Target, a TipAS antibiotic-recognition domain from Eubacteriales: MGEELLEVLNAAFQAGDPAGDLAQEAVKLHRQWLSYYWHSYSKEAHIGLAQMYVDDERFRAYYDQKQPGTAAFLRDAVLVFAGKKK

Starting nanobody, numbered sequentially along the chain: QVQLQESGGGLVQAGGSLRLSCAASGHTSSIVIVGWFRQAPGKEREFVGAIMRKVDMTSYADSVKDRFTISRDNAKNTVYLEMNNLKPEDTAVYYCAALLDLFKDNTRPEAYDYWGQGTQVTVSS

In silico complex, binder last:
């Protein structure tokens, strides 16, 4: 999960648009990983997890290891995916 | 540091139901996943199911997924395992465990950082 998702996500962050094709591809990769391990998926749960990445220093450090702000970018992309942000 | 305490085990007839509780104390904000495992005599500890502490995501072993439900009450720092339509093969010591790292395989006992002492469930025919 980690390397492919991070590569797509870092490229998407450089493009700067959480609604863009790369950002939405990163969100779909993340959903695929979650679905492998977890039986129940909802867009609300996905938003909650992405917000936890921002709020928890351990998970924020993982996503921000190359570019500060990457966890927040993923959270914004998930919000777009779920129809909560344009 | 996290402490876990299971309760609710006992003797139940086949087809019956039982609810187990896993109460957490200590640094409970560090917990990412609570998992349930069971160990029958002469067998290895096996995954039953798991729930994330902060989000509504659950996972179940195939053998239990239509009969068992995991839920949580974060105000009480407690996770529940509701077991329905119990069978003699469900007889085991049931353990809850806490995993602090999302990036480990939550189906493996070795991934879990803290364990309860276990509670016995016995299903008679």
């Amino acid at each position: 999960m980690g390397e492919e998702l991070l590569e797509v996500l870092n490229a998407a962050f450089q493009a700067g648009d959480p609604a863009g094709d790369l950002a939405q591809e990163a969100v779909k990769l993340h959903r695929q990983w979650l679905s492998y391990y977890w039986h129940s998926y909802s867009k609300e749960a996905h938003i909650g997890l992405a917000q936890m990445y921002v709020d928890d220093e351990r998970f924020r450090a993982y996503y921000d290891q190359k570019q500060p702000g990457t966890a927040a970018f993923l959270r914004d992309a998930v919000l777009v995916f779920a129809g909560k942000k344009k | 540091q996290v402490q876990l305490q299971e309760s609710g085990g006992g003797l139940v007839q086949a087809g019956g139901s039982l609810r187990l509780s896993c109460a957490a104390s200590g640094h409970t904000s560090s917990i990412v996943i609570v998992g349930w495992f069971r160990q029958a005599p002469g067998k290895e500890r096996e995954f039953v199911g798991a729930i994330m502490r902060k989000v509504d995501m659950t996972s179940y072993a195939d053998s239990v997924k239509d009969r068992f439900t995991i839920s949580r009450d974060n105000a009480k720092n407690t996770v529940y395992l509701e077991m329905n339509n119990l069978k003699p093969e469900d007889t085991a010591v049931y353990y809850c465990a806490a995993l602090l790292d999302l990036f480990k395989d939550n189906t493996r006992p070795e991934a879990y950082d803290y364990w309860g002492q276990g509670t016995q469930v016995t299903v008679s025919s």

The site is mostly helical, with target W33, L49, M52, Y53, F59 and Y63 offering hydrophobic surface beside a loop running from W38 to Y41. The nanobody meets that loop mainly with CDR2, while CDR3 lies against the helices. All structures and outcomes here are computed predictions, with no experimental check.

## Step 1: I51L, V55I, D56Q

In CDR2, V55 rests on target L49, while I51 grazes target W38 and D56 grazes S40 and A45. Predicted binding is weaker with these mutations. I55 adds target G48 and the other two stay peripheral, so the contacts offer no clear explanation.

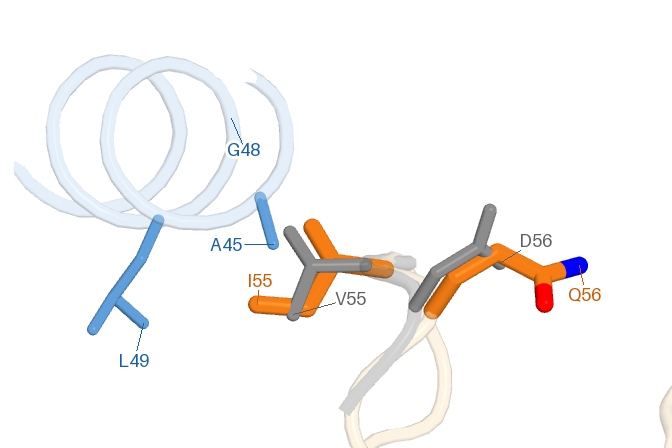
V55I and D56Q near target A45, G48 and L49, with old side chains gray, new ones orange and target residues blue. These views use one predicted model apiece and draw its polar contacts as dashes; the text follows the consensus of the predictions, so the two can differ.

## Step 2: L102I, N106P

CDR3's L102 sits against target W33, L49, Y53 and F59, whereas N106 only brushes Y37 and W38. The calculation favors the pair, giving a new lead. I102 contacts target L49, M52 and F59, and binder F103 gains Y53. P106 settles on target Y37 and W38, where its ring may both cover aromatic surface and stiffen CDR3.

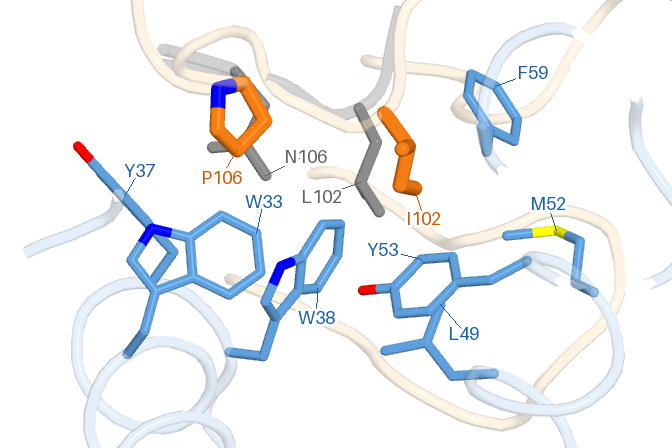
L102I and N106P with target W33, Y37, W38, L49, M52, Y53 and F59.

## Step 3: S30E, M57T

S30 in CDR1 makes a backbone hydrogen bond to target R58, and M57 in CDR2 spans target L34, W38 and A45. This combination is disfavored by the calculation. E30 keeps the bond and leans on R58. T57 hydrogen-bonds to target S40 but loses L34 and A45, perhaps a poor exchange for methionine's hydrophobic reach.

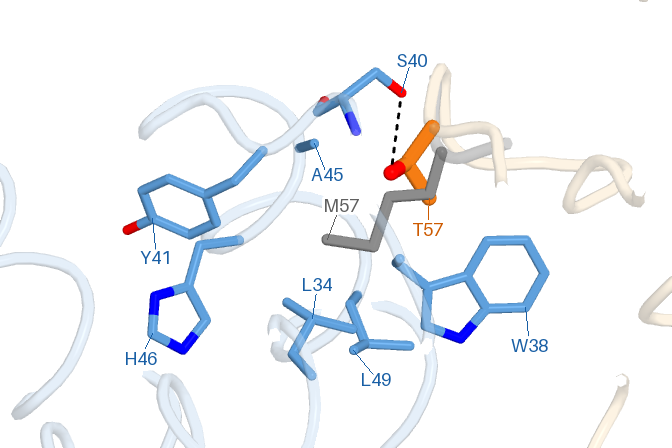
M57T near target L34, W38, S40 and A45.

## Step 4: V32S, S59R

V32 touches target F59. Binder S59 lies on target W38 and hydrogen-bonds to the Y37 backbone. Predicted binding is stronger, and both mutations are carried forward. S32 hardly touches the target, but R59 bonds to the backbones of Y36 and Y37 and to H39, while lying along W38 and H39. That network is the likelier source of the gain, though the mutations are not separated.

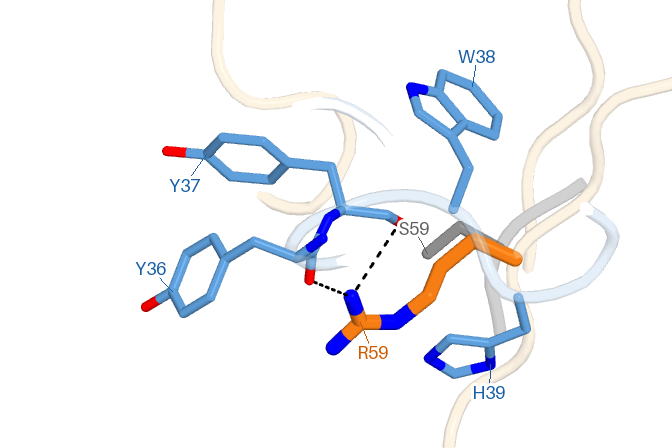
S59R with target Y36, Y37, W38 and H39.

## Step 5: M52W, M57Q, T58Q

Binder M52 bridges target W38 and L49, M57 covers L34, W38 and A45, and T58 hydrogen-bonds to H39 and S40. The variant is predicted to bind more weakly than the current lead. W52 trades L49 for Y37, Q57 exchanges L34 for a bond to S40, and Q58 loses its S40 bonds. Binder I33 and A50 also leave W38, suggesting that tryptophan's bulk disturbs the fit there.

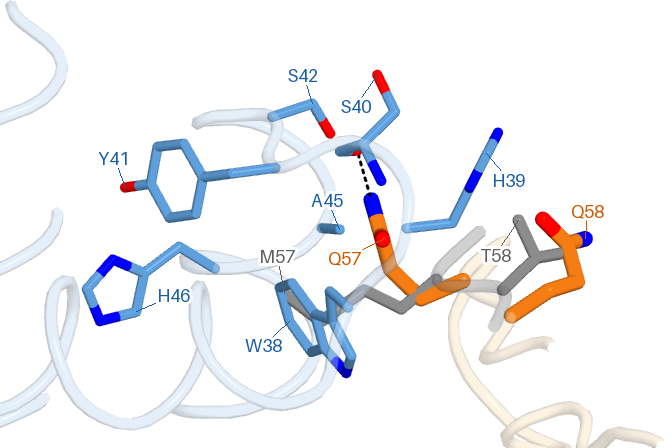
M57Q and T58Q beside target W38, H39, S40 and A45.

## Step 6: I33P, R59K

I33 in CDR1 touches target W38, and R59 holds the stretch from Y36 to H39. The calculation strongly disfavors this pair, and no reliable pose emerges. Proline may distort the backbone, and lysine offers fewer hydrogen-bond donors than arginine.

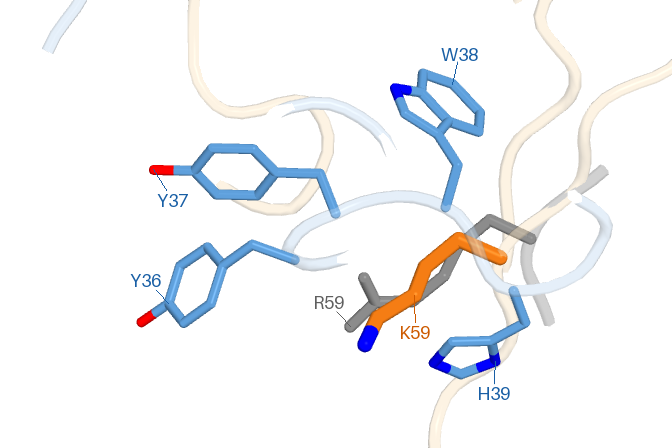
R59K near target Y36, Y37, W38 and H39.

## Step 7: I33L, V55T

I33 lies against target W38, with V55 now on A45 and G48. Predicted binding becomes much weaker. L33 still meets W38, and T55 keeps G48 while bonding to the A45 backbone. Binder L100 loses its backbone hydrogen bond to target R58, so these modest changes may shift the neighboring CDR3.

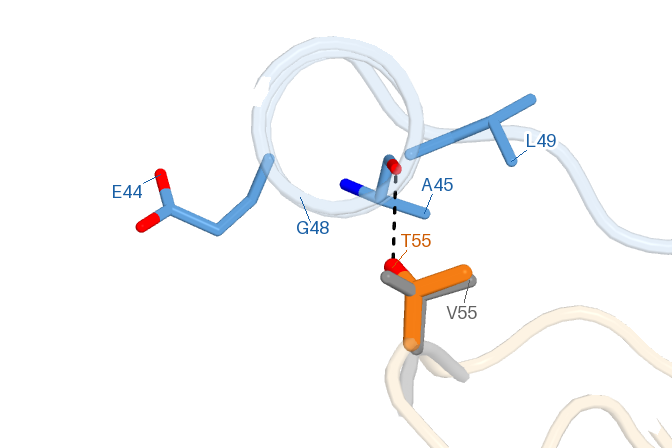
V55T beside target A45, G48 and L49.

## Step 8: M52L, R59S, I102L

Two mutations restore starting residues: R59 currently grips target Y36 to H39, and I102 touches target M52 and F59. The third replaces the methionine bridging W38 and L49. The set is heavily disfavored by the calculation. L102 reaches target L49, Y53 and F59, but L52 loses L49 and S59 gives up Y36 and H39. Shortening both CDR2 side chains probably loosens the hold.

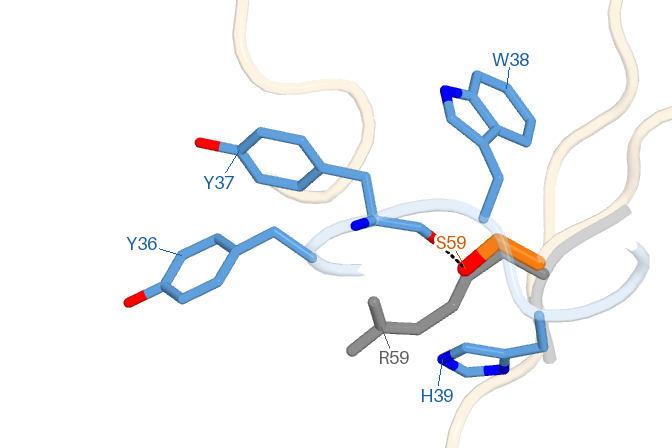
R59S with target Y36, Y37, W38 and H39.

## Step 9: S30T, F103V

S30 bonds through its backbone to target R58, while F103 nestles among target Y53, F59, Y62 and Y63. Predicted binding is far weaker here. T30 preserves the bond, but V103 touches only target W33. Valine apparently abandons the aromatic cluster with little in return.

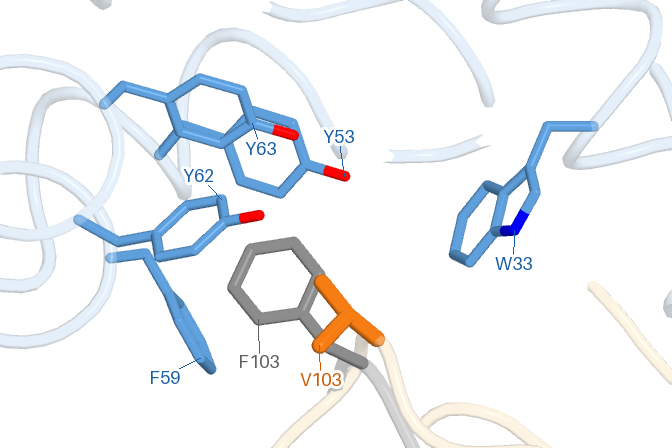
F103V among target W33, Y53, F59, Y62 and Y63.

## Step 10: S32D, I33T, M52I

S32 skims target R58 and F59, I33 meets W38, and binder M52 joins W38 to L49. The calculation weighs strongly against this trio. D32 touches F59 and forms a salt bridge with R58, but also approaches target D56, where repulsion could offset it. T33 and I52 both keep W38, though I52 loses L49.

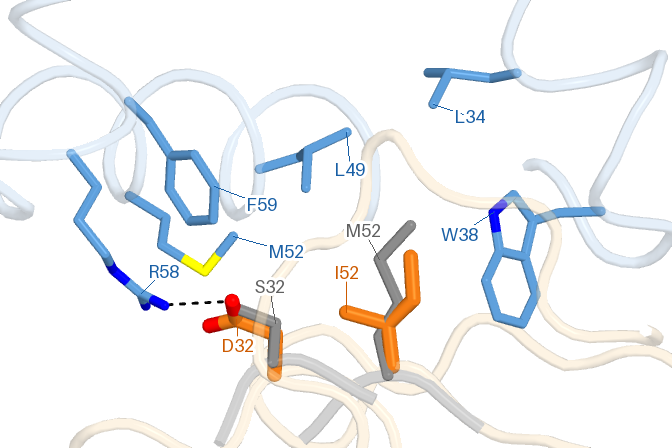
S32D and M52I near target W38, L49, R58 and F59.

## Step 11: S32Q, K54I

S32 has only glancing contact with target R58 and F59, and K54 in CDR2 lies on target M52. Much weaker binding is predicted. Q32 reaches F59 and I54 keeps target M52, but binder I102 loses that methionine. The new side chains may be nudging CDR3 aside.

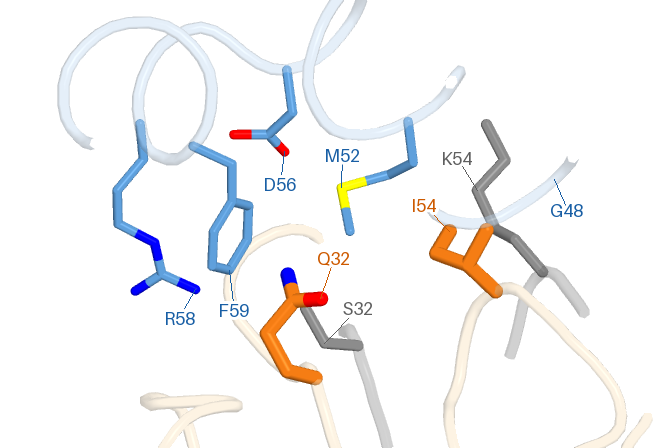
S32Q and K54I with target M52, R58 and F59.

## Step 12: S29E, I102R

S29 in CDR1 brushes target R58, while I102 sits on target M52 and F59. This pair is sharply disfavored by the calculation, which cannot place the binder confidently. A long, charged arginine on a hydrophobic patch is the more plausible cause.

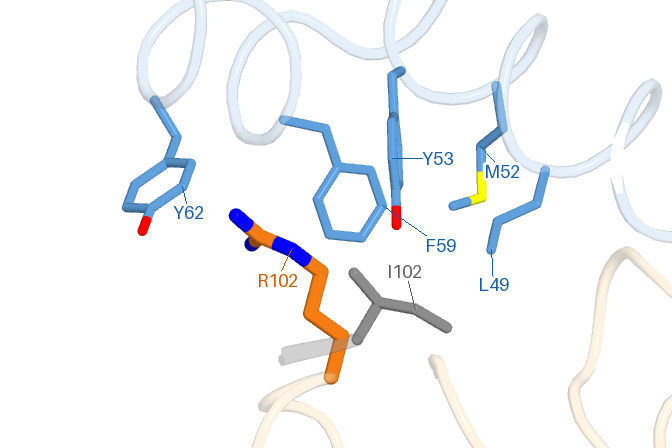
I102R near target L49, M52, Y53 and F59.

## Step 13: T58L, I102V, F103D

T58 hydrogen-bonds to target H39 and S40, I102 covers target M52 and F59, and F103 occupies the cluster of Y53, F59, Y62 and Y63. Predicted binding strengthens, and all three enter the current lead. L58 keeps the backbone bonds, and V102 adds target L49. D103 contacts target W33 and Y53 and hydrogen-bonds to Y53 and Y63. Tyrosine hydroxyls suit a carboxylate, which may explain why losing the ring is tolerated here, unlike with valine.

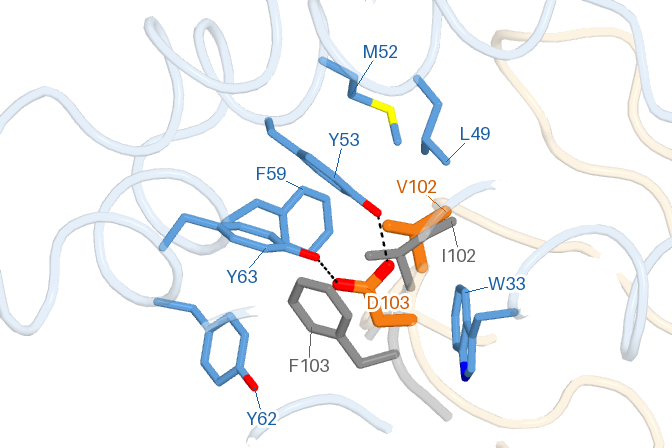
F103D and I102V with target W33, L49, M52, Y53, F59 and Y63.

## Step 14: I33S, V55I, L58Y

I33 contacts target W38, V55 contacts A45 and G48, and L58 makes backbone bonds to H39 and S40. The calculation strongly disfavors the variant, leaving no trustworthy pose to interpret. Every replacement of I33 so far accompanies a large predicted loss, although never as a lone mutation.

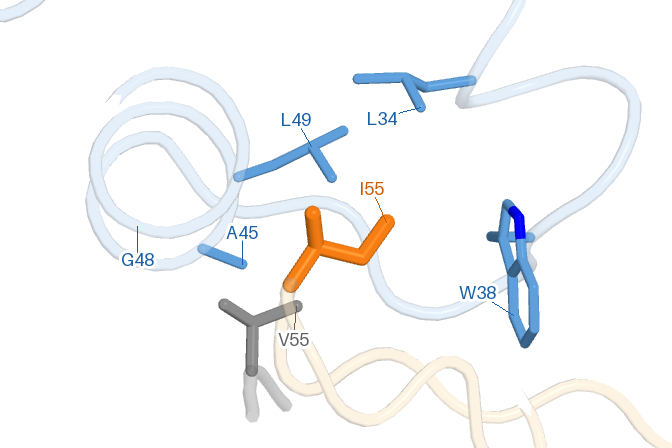
V55I, laid onto the earlier design's pose, near target A45, G48 and L49.

## Step 15: M52L, L58T

Binder M52 links target W38 and L49, and L58 pairs with H39 and S40 through its backbone. Predicted binding is considerably weaker. T58 regains its side-chain bond to S40, but L52 again misses L49, while binder M57 loses target L34 and L100 loses R58. Since threonine served in earlier leads, losing methionine's reach seems the likelier problem.

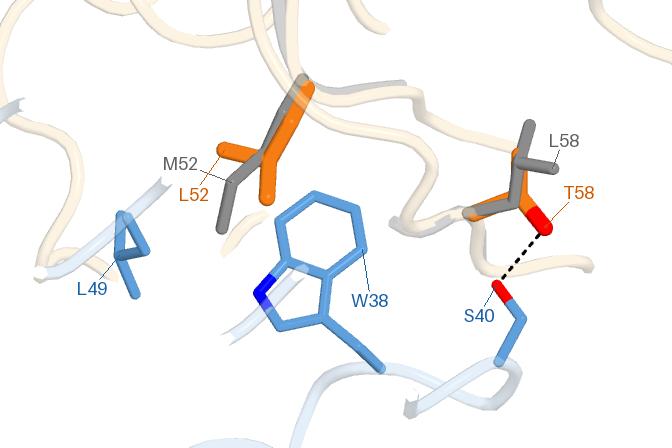
L58T and M52L with target W38, S40 and L49.

## Step 16: S32H, D101S

S32 barely reaches target R58 and F59, and D101 in CDR3 just brushes F59. The pair is strongly disfavored by the calculation. H32 presses on F59, and S101 makes no lasting contact. Binder V102 and D103 turn to target Y62, giving up L49, M52 and the Y53 hydrogen bond, which suggests a displaced CDR3.

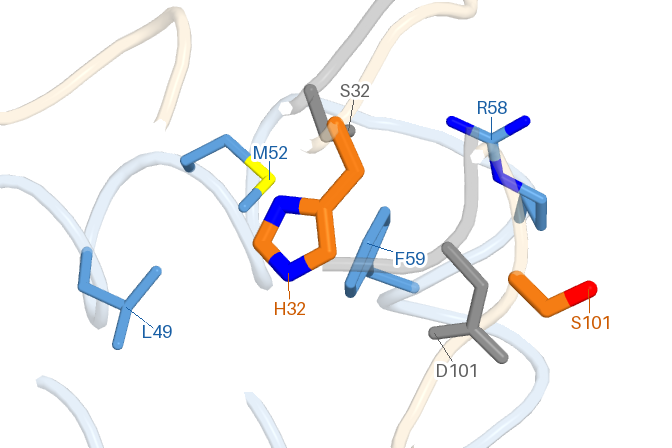
S32H and D101S near target L49, M52, R58 and F59.

## The resulting design

The best design comes from step 13 and carries V32S, T58L, S59R, L102V, F103D and N106P. Its modelled interface is confident, and its predicted binding is far stronger than at the start.

Final sequence: QVQLQESGGGLVQAGGSLRLSCAASGHTSSISIVGWFRQAPGKEREFVGAIMRKVDMLRYADSVKDRFTISRDNAKNTVYLEMNNLKPEDTAVYYCAALLDVDKDPTRPEAYDYWGQGTQVTVSS

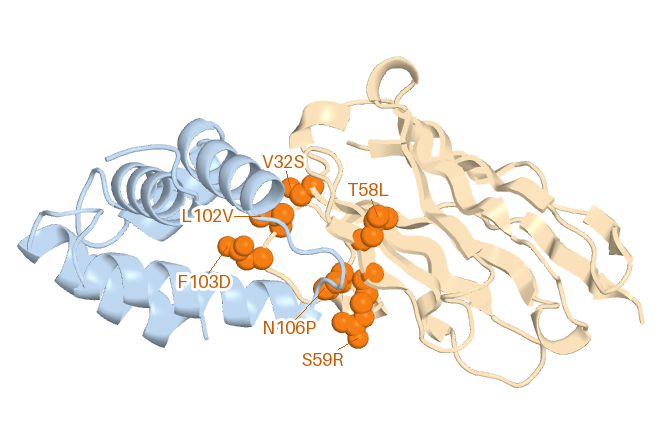
The final complex, with the target pale blue, the binder pale orange and side chains differing from the start as orange spheres.

The predictions favor surrounding target W38 with binder I33, A50, M52, M57 and P106, with the flexible methionines reaching on to L49 and L34. The target's loop suits backbone pairing at binder position 58 and an arginine at 59. In CDR3, they favor a compact hydrophobic residue at 102 against target L49, M52 and F59, and aspartate at 103 bonding to Y53 and Y63. Binder S30 and L100 hold target R58 through backbone bonds.

Because mutations always come in groups, individual preferences remain inferences. The predictions nevertheless argue against replacing binder I33, M52 or M57, shortening R59, enlarging S32, or placing arginine at 102 or valine at 103.